Researcher: The target is the iron dicitrate transport regulator FecR, from Gammaproteobacteria.

Target sequence: MSLAEPTAEVVAQAIDWRVRLASGLAPVEELEACVRWRRLHPSHEQAWQRLAVFDGRLGGMPPPQASQALRYRDRRTVLKGLALLLGGTALAGGTSLGLHGTPWLAEQRTATGERRRLALPDGGWLQMNSGTALDLAFDSQQRRVRLLAGEIMIQTGKQGAERPFWVDTPMGRLQALGTGFTVRLGEDSVLLAVEEGAVAVRPSAGQQTAAVVHAGEQARFDRQGVFAAQPLDRDALAWREGYLVVRQWPLARLCAELGRYRSGVLRCDPTVADLLISGVFPVGETDRALAALGHSLPVRARYLTRWWVTLEPA

Starting minibinder: DDDDEIEYDLSEYSLSEVMEMLEVQAKNYEEFVRDYGDGDDEEDYRATKREYKSFMRSLRQKLMDLLQ

Here is the predicted structure of the unmutated complex.
């Protein structure tokens, strides 16, 4: 036992490996290097196992904390996929040649907290929410958006509208049959909200018959199928104007949603997680939104840093 | 970077919480560095970068202390 006791240097190395592998961008070679390092000496494996035992997956964490940790790991996985897919090219706007029958190709990415509006070559618009990544490919045969991460609103244009308008996601393909809709890509499902016209949905692994979602409706779908449509929640579209509209939400839900618009972690102490809140919160000024909560609820925001914030009892 | 003398009170946090903080912060730091563009304020970028490094250093030291 004592012969395997790790030195401070070995412990530091184990921490460095854990961080490197958690970044979401580690190639397979890095994983193999970590295994080789763990096998060099018993004390290396002992240090590694001390860190692994305290992983949040061991069941000792409260459900809200475990749920929040899962969301951060999910975002890490999404960003990893994004980085591989985009190849590091940031050609904002791409080329405008697609208007003359040549392909119009662009890669677009918004940072955390950034919202962006783009003119499309067909005369329409695309609006990107926080943490969104997509590819645009417009040519003589189609108008294609490939959504890789995040949330978009689309208003289709009239130029060359005989060409189908596709939105591709990992979960399936959407075809615009009208002019206005919003797509939010989650880890396991897509939320489609239709304001104008209709959208046909073809899940990637499901039957070939498309399901149609009509104006005034929203629906989730995954790889297998489309869930029952529900009335459109227009409040959920307010991010396009820079706001969250909140009606009797649990505070934990508000935390999760506001967290989309800031870097770092916004935690909700379980003791206040079920308190109900209503209001309109600016997504561009999340610190102001957090401060305002104390006016309505017995809560305060505790800042360990600007990147680690907990809502807790006042 | 020794000019970052901010000390954080980490006494309330468990080993698993500090490890999670460090993992999340390192991920966010990589995104921050990757997403920096020519249009961004370079002075603010450098200050934010120092702040990221200072917090990660404190978290790493806390982990070292907890694991010794």

Modeller: All structures and binding changes here are a computational model's predictions, not observations.

Researcher: The first step mutates the binder with E17L and A26V. What happens?

Modeller: The pair is expected to reduce affinity sharply, and no reliable complex emerges. Both sit in helix 1. Leucine cannot keep E17's salt bridge to target R267, and valine adds bulk where A26 grazed target V19. Either could be responsible.

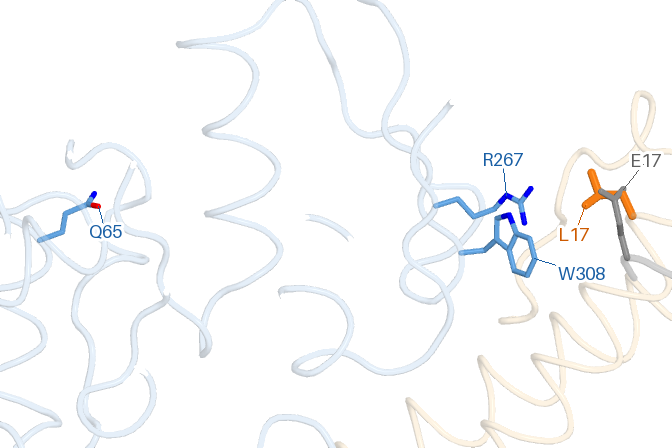
E17L near target Q65, R267 and W308, with the old side chain gray, the new one orange and target residues blue. The close-ups each come from a single predicted structure, whose polar contacts are dashed; the text follows the consensus of the predictions, so the two can differ.

Researcher: What about S16E, Q25S and F55Q?

Modeller: That scores below the reference, still the starting design, and its placement is uncertain. In helix 1, S16 lay against target F54 and Q25 against target W307. F55, in helix 2, covered target L304 and T305, a patch that polar glutamine may suit less well.

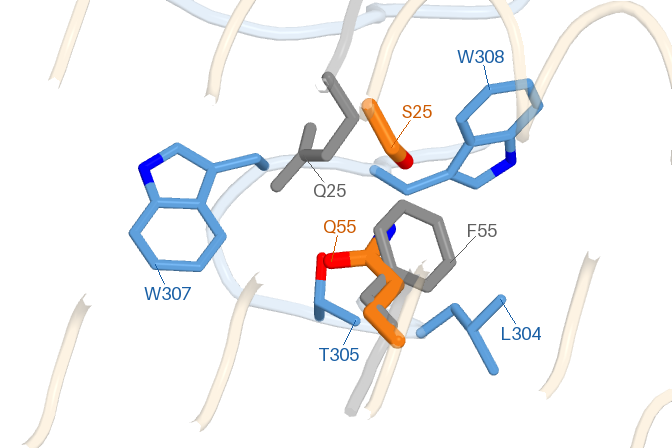
F55Q and Q25S near target L304, T305, W307 and W308.

Researcher: And S16E with A26T and T48V?

Modeller: These are expected to hurt, leaving no dependable pose. T48, in helix 2, hydrogen-bonded to target R306 and rested against R306 and W307. Valine has a similar shape but no hydroxyl, which may matter, though the larger side chains at binder positions 16 and 26 could too.

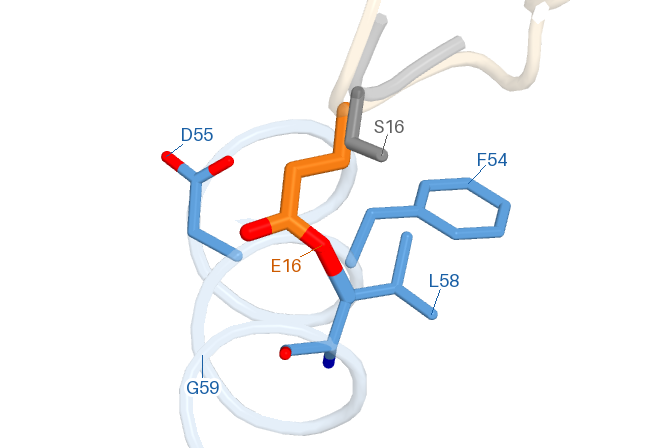
S16E near target F54, D55, L58 and G59.

Researcher: How do Y13E and M21V fare?

Modeller: They score far below the reference, without a credible bound arrangement. Y13, in the loop before helix 1, hydrogen-bonded to target R302 and leaned on L304. M21, in helix 1, lay across target L304 and W308. Both replacements probably leave that hydrophobic surface less covered.

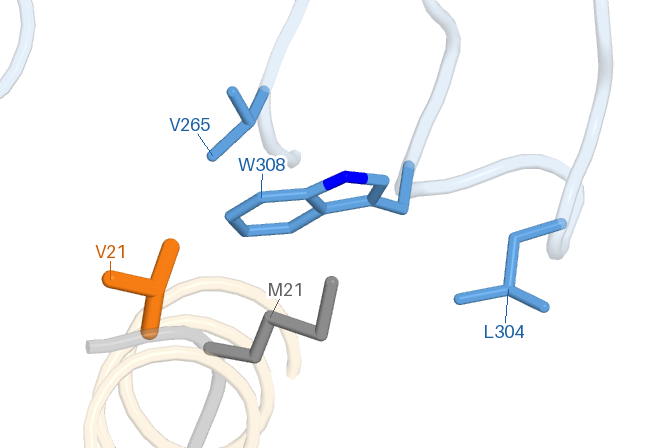
M21V overlaid on the reference pose, near target V265, L304 and W308.

Researcher: Suppose only S16E and Q25S change.

Modeller: Predicted affinity is about unchanged. The binder shifts, and E16 keeps the contact with target F54 while adding a salt bridge to R57. The shorter S25 only skims target W307 and W308, so gains and losses may cancel. Since adding F55Q to this pair hurt, the binder's phenylalanine appears to matter. The reference stays.

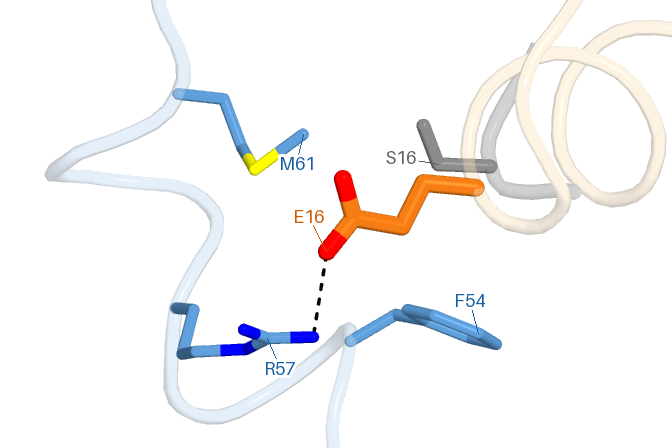
S16E near target F54, R57 and M61.

Researcher: What do S16T, E30L and E51P do?

Modeller: A drop in affinity is expected, and the pose becomes uncertain. Proline removes binder E51's salt bridge to target R306 and probably distorts helix 2. That is a plausible cause, but it comes with changes at S16, beside target F54, and E30, which only brushed target S23.

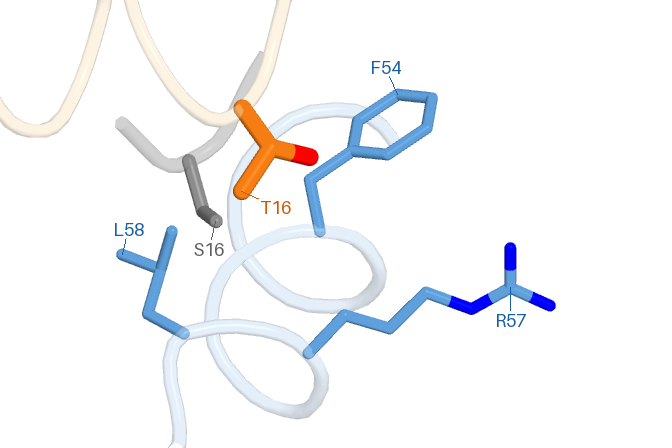
S16T near target F54, R57 and L58.

Researcher: Next, L15Y, D35N and Y52Q?

Modeller: This step is expected to enhance affinity and becomes the reference. In helix 1, L15 touched target F54, whereas tyrosine spreads over L51, F54, D55 and L58 and hydrogen-bonds to D55. Binder N35 remains marginal to the interface, and Q52 keeps the old tyrosine's contact with target W307. The broader reach of Y15 may explain the gain, but it is not isolated.

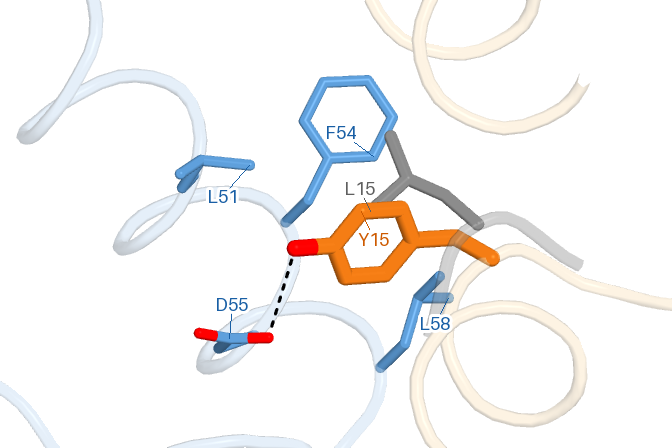
L15Y near target L51, F54, D55 and L58.

Researcher: Then Y8L and E23K?

Modeller: They score above the reference, and both carry forward. L8, in the opening loop, rests on target T305 as tyrosine did. In helix 1, K23 gives up the glutamate's salt bridge to target R18 and lies against V19 and A22. The contacts don't readily explain the improvement.

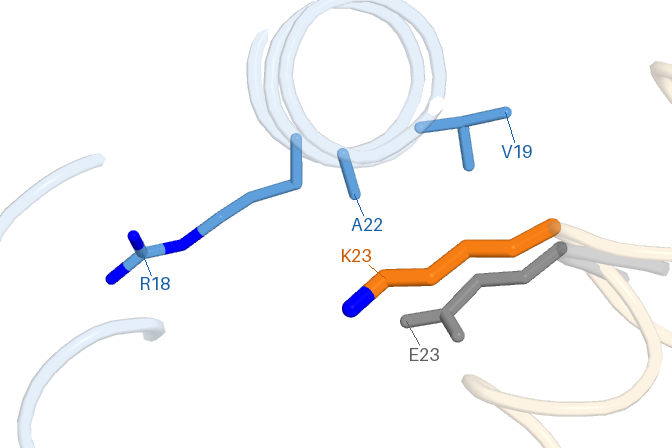
E23K near target R18, V19 and A22.

Researcher: What comes of M21S, V24D and F55T?

Modeller: They are expected to hurt badly, and no convincing complex forms. Binder M21 covered target W308, V24 covered G264 and V265, and F55 covered L304, T305, W307 and W308. Small polar or charged replacements probably strip this patch of its hydrophobic partners.

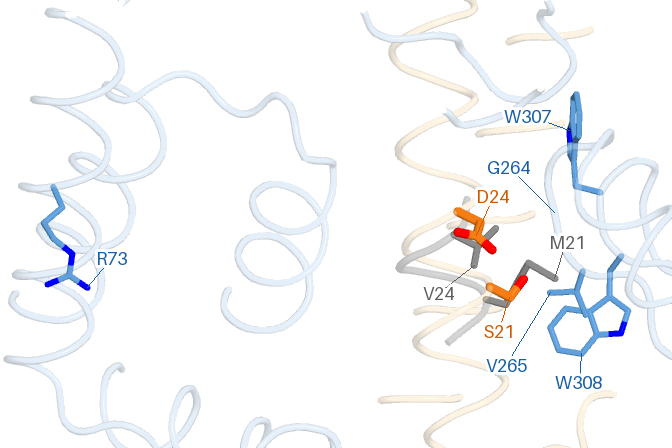
V24D and M21S near target G264, V265, W307 and W308.

Researcher: How about Y13E, F55H and L59F?

Modeller: The result is far below the reference, with the binding mode unresolved. Binder Y13 again loses the ring that met target L304, and now W308 too. Histidine keeps a ring at binder position 55, but a more polar one. L59, in helix 2, had no consistent target contact, so phenylalanine there might disturb the binder's own core.

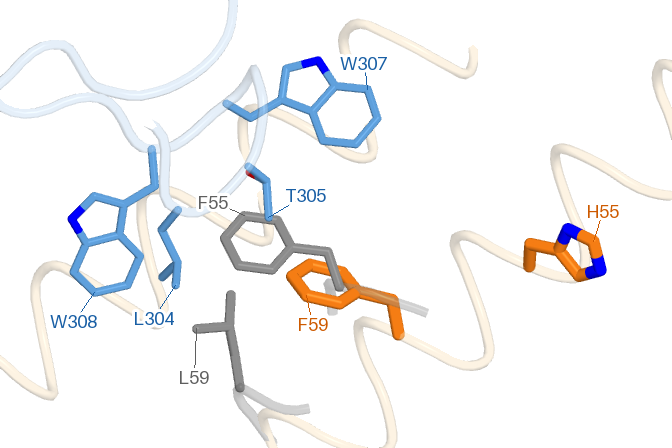
F55H and L59F overlaid on the reference pose, near target L304, T305, W307 and W308.

Researcher: And E17L together with N28D?

Modeller: A large loss of affinity is expected, with no trustworthy pose. The salt bridge to target R267 goes again, and aspartate cannot donate a hydrogen bond as binder N28 may have done to target S263. Both steps containing E17L fare badly, which casts suspicion on it without isolating it.

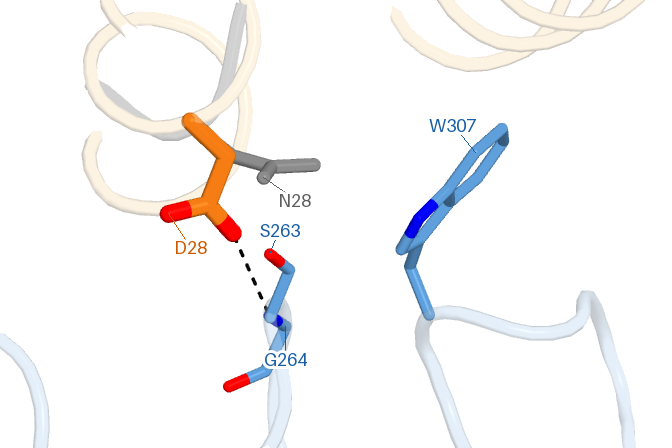
N28D near target S263, G264 and W307.

Researcher: What about Y15L, E20L and K23E?

Modeller: These are expected to enhance affinity greatly, making a new reference. In helix 1, L20 trades a salt bridge with target R73 for packing against W308, and the pose shifts. The other mutations restore starting residues: L15 loses the hydrogen bond to target D55, and E23 only grazes target A22. Leucine against tryptophan is an appealing explanation, though it isn't tested alone. Evidently Y15 and K23 are not needed for a good score.

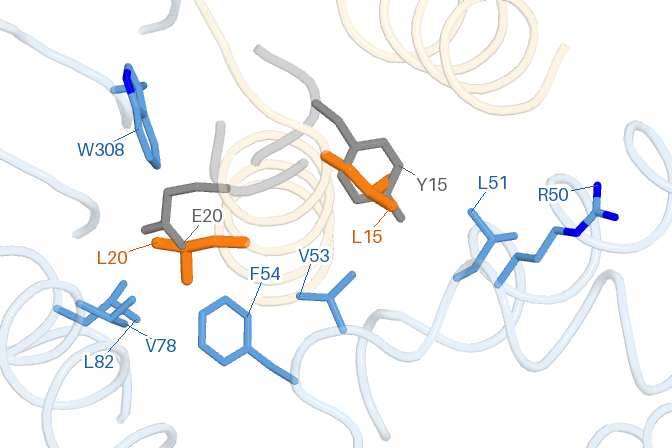
Y15L and E20L near target R50, L51, F54 and W308.

Researcher: How does Q25V with F32M compare?

Modeller: It scores far lower. Binder Q25 now hydrogen-bonded to target T305 and lay against W307, while valine loses the bond and hardly reaches the ring. F32, in helix 1, rested on target R306 and W307, but methionine makes no lasting contact. Loosening the hold on that target loop is the likely cost.

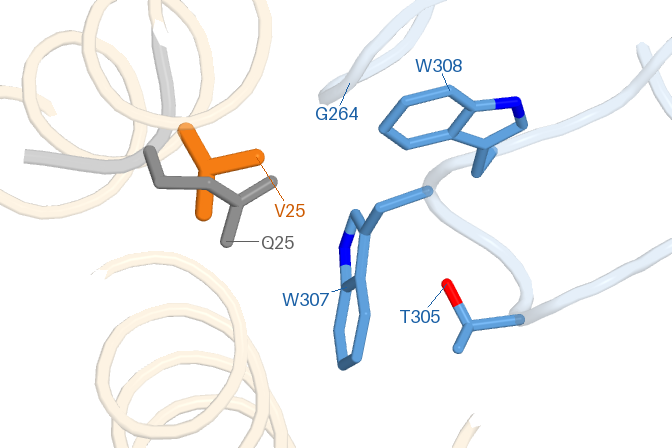
Q25V near target G264, T305, W307 and W308.

Researcher: And L10P, E30D and L67D?

Modeller: They are expected to reduce affinity severely, and the binder has no well-defined position. Its loop residue L10 touched target L304, and E30 reached target S23 and L25. L67, ending helix 2, nestled against target V11, R50 and L51. Aspartate probably suits that largely hydrophobic spot poorly despite the arginine, though proline or the shorter acid at position 30 could also contribute.

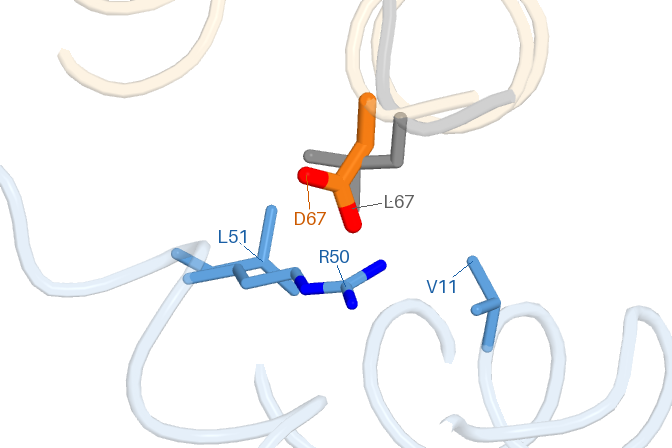
L67D overlaid on the reference pose, near target V11, R50 and L51.

Researcher: What happens with Y13L, L15V and F32E?

Modeller: That combination lands far below the reference. Binder L13 touches target W308 but cannot keep the tyrosine's hydrogen bond to R267. V15 gains contact with target F54, while E32 abandons target R306 and W307. The pose shifts, and binder L20 leaves target W308. The lost aromatic side chains seem to outweigh the new contacts.

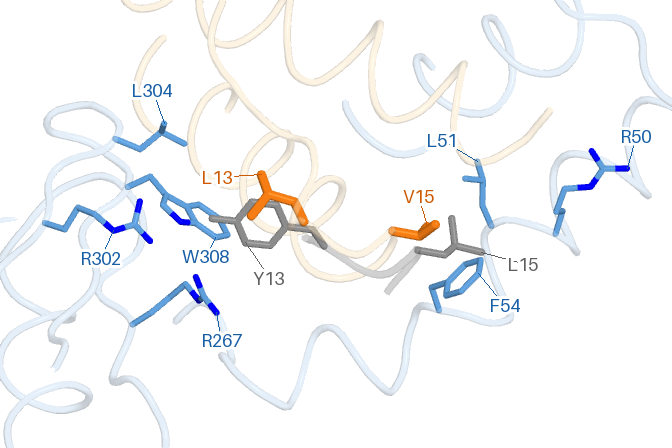
Y13L and L15V near target L51, F54, R267, L304 and W308.

Researcher: And E23D, K27Y and L59V?

Modeller: They are expected to hurt substantially. Binder K27, in helix 1, lay against target S23, while E23 and L59 only brushed target A22 and V19. None of the replacements holds a contact, and the pose shifts. Such light contacts hardly explain so large a drop, so altered packing within the binder may contribute.

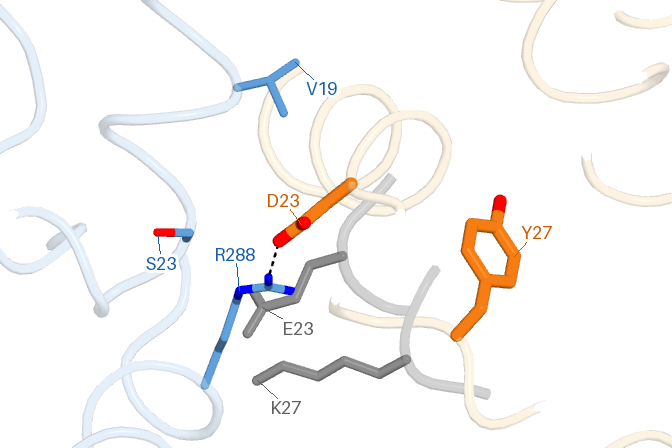
K27Y and E23D, with the old binder overlaid on the new pose, near target V19, S23 and R288.

Researcher: What about L22D, Q25S and M56L?

Modeller: This scores far below the reference and yields no reliable pose. L22, in helix 1, sat against target R18, V19 and A22, where aspartate would probably bury a charge. Serine may be too short for Q25's hydrogen bond to target T305, although it was tolerated alongside S16E earlier. M56, in helix 2, only skimmed target V19.

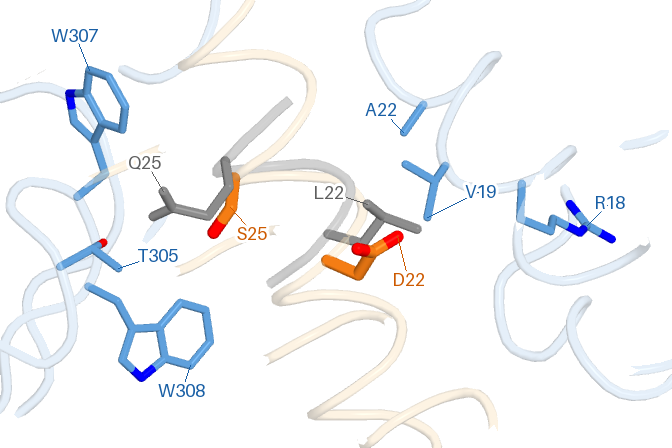
Q25S and L22D overlaid on the reference pose, near target R18, V19, A22, T305 and W307.

Researcher: Which design is best overall?

Modeller: The one from the Y15L, E20L and K23E step. It scores far above the start, has a confidently predicted interface, and retains Y8L, E20L, D35N and Y52Q.

Final sequence: DDDDEIELDLSEYSLSEVMLMLEVQAKNYEEFVRNYGDGDDEEDYRATKREQKSFMRSLRQKLMDLLQ

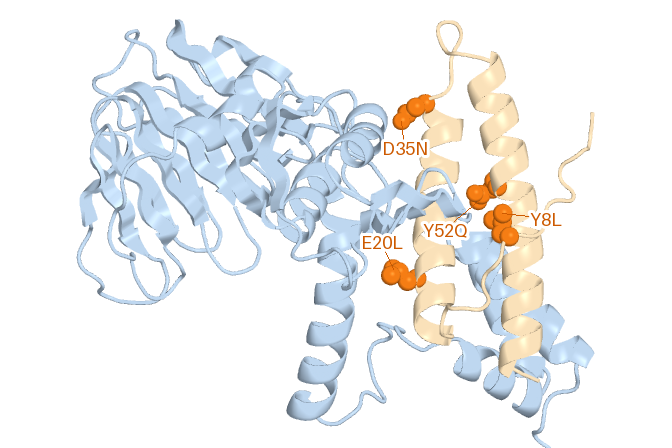
The final complex, with the target pale blue, the binder pale orange and side chains that differ from the start as orange spheres.

Researcher: So what does this target want from a binder?

Modeller: The predictions favor hydrophobic cover on two surfaces. Along the target's L304 to W308 stretch and neighboring V265, that comes from binder L8, L10, L20, M21, V24, F32 and F55. On the target's helices, around V11, I15, V19 and L51, it comes from binder M19, L22, L63, M64 and L67.

Polar partners complete the modelled interface. Binder Y13 hydrogen-bonds to target R267, Q25 to T305 and T48 to R306. Binder E12, D44 and R60 form salt bridges with target R302, R306 and D16, respectively.

The predictions favor keeping aromatic rings at binder positions 13, 32 and 55, and probably glutamate at 17, while 15 accepts leucine or tyrosine. They argue against small polar or acidic residues on the hydrophobic faces, and against proline in helix 2. Because the mutations came in groups, most of these individual preferences remain inferences.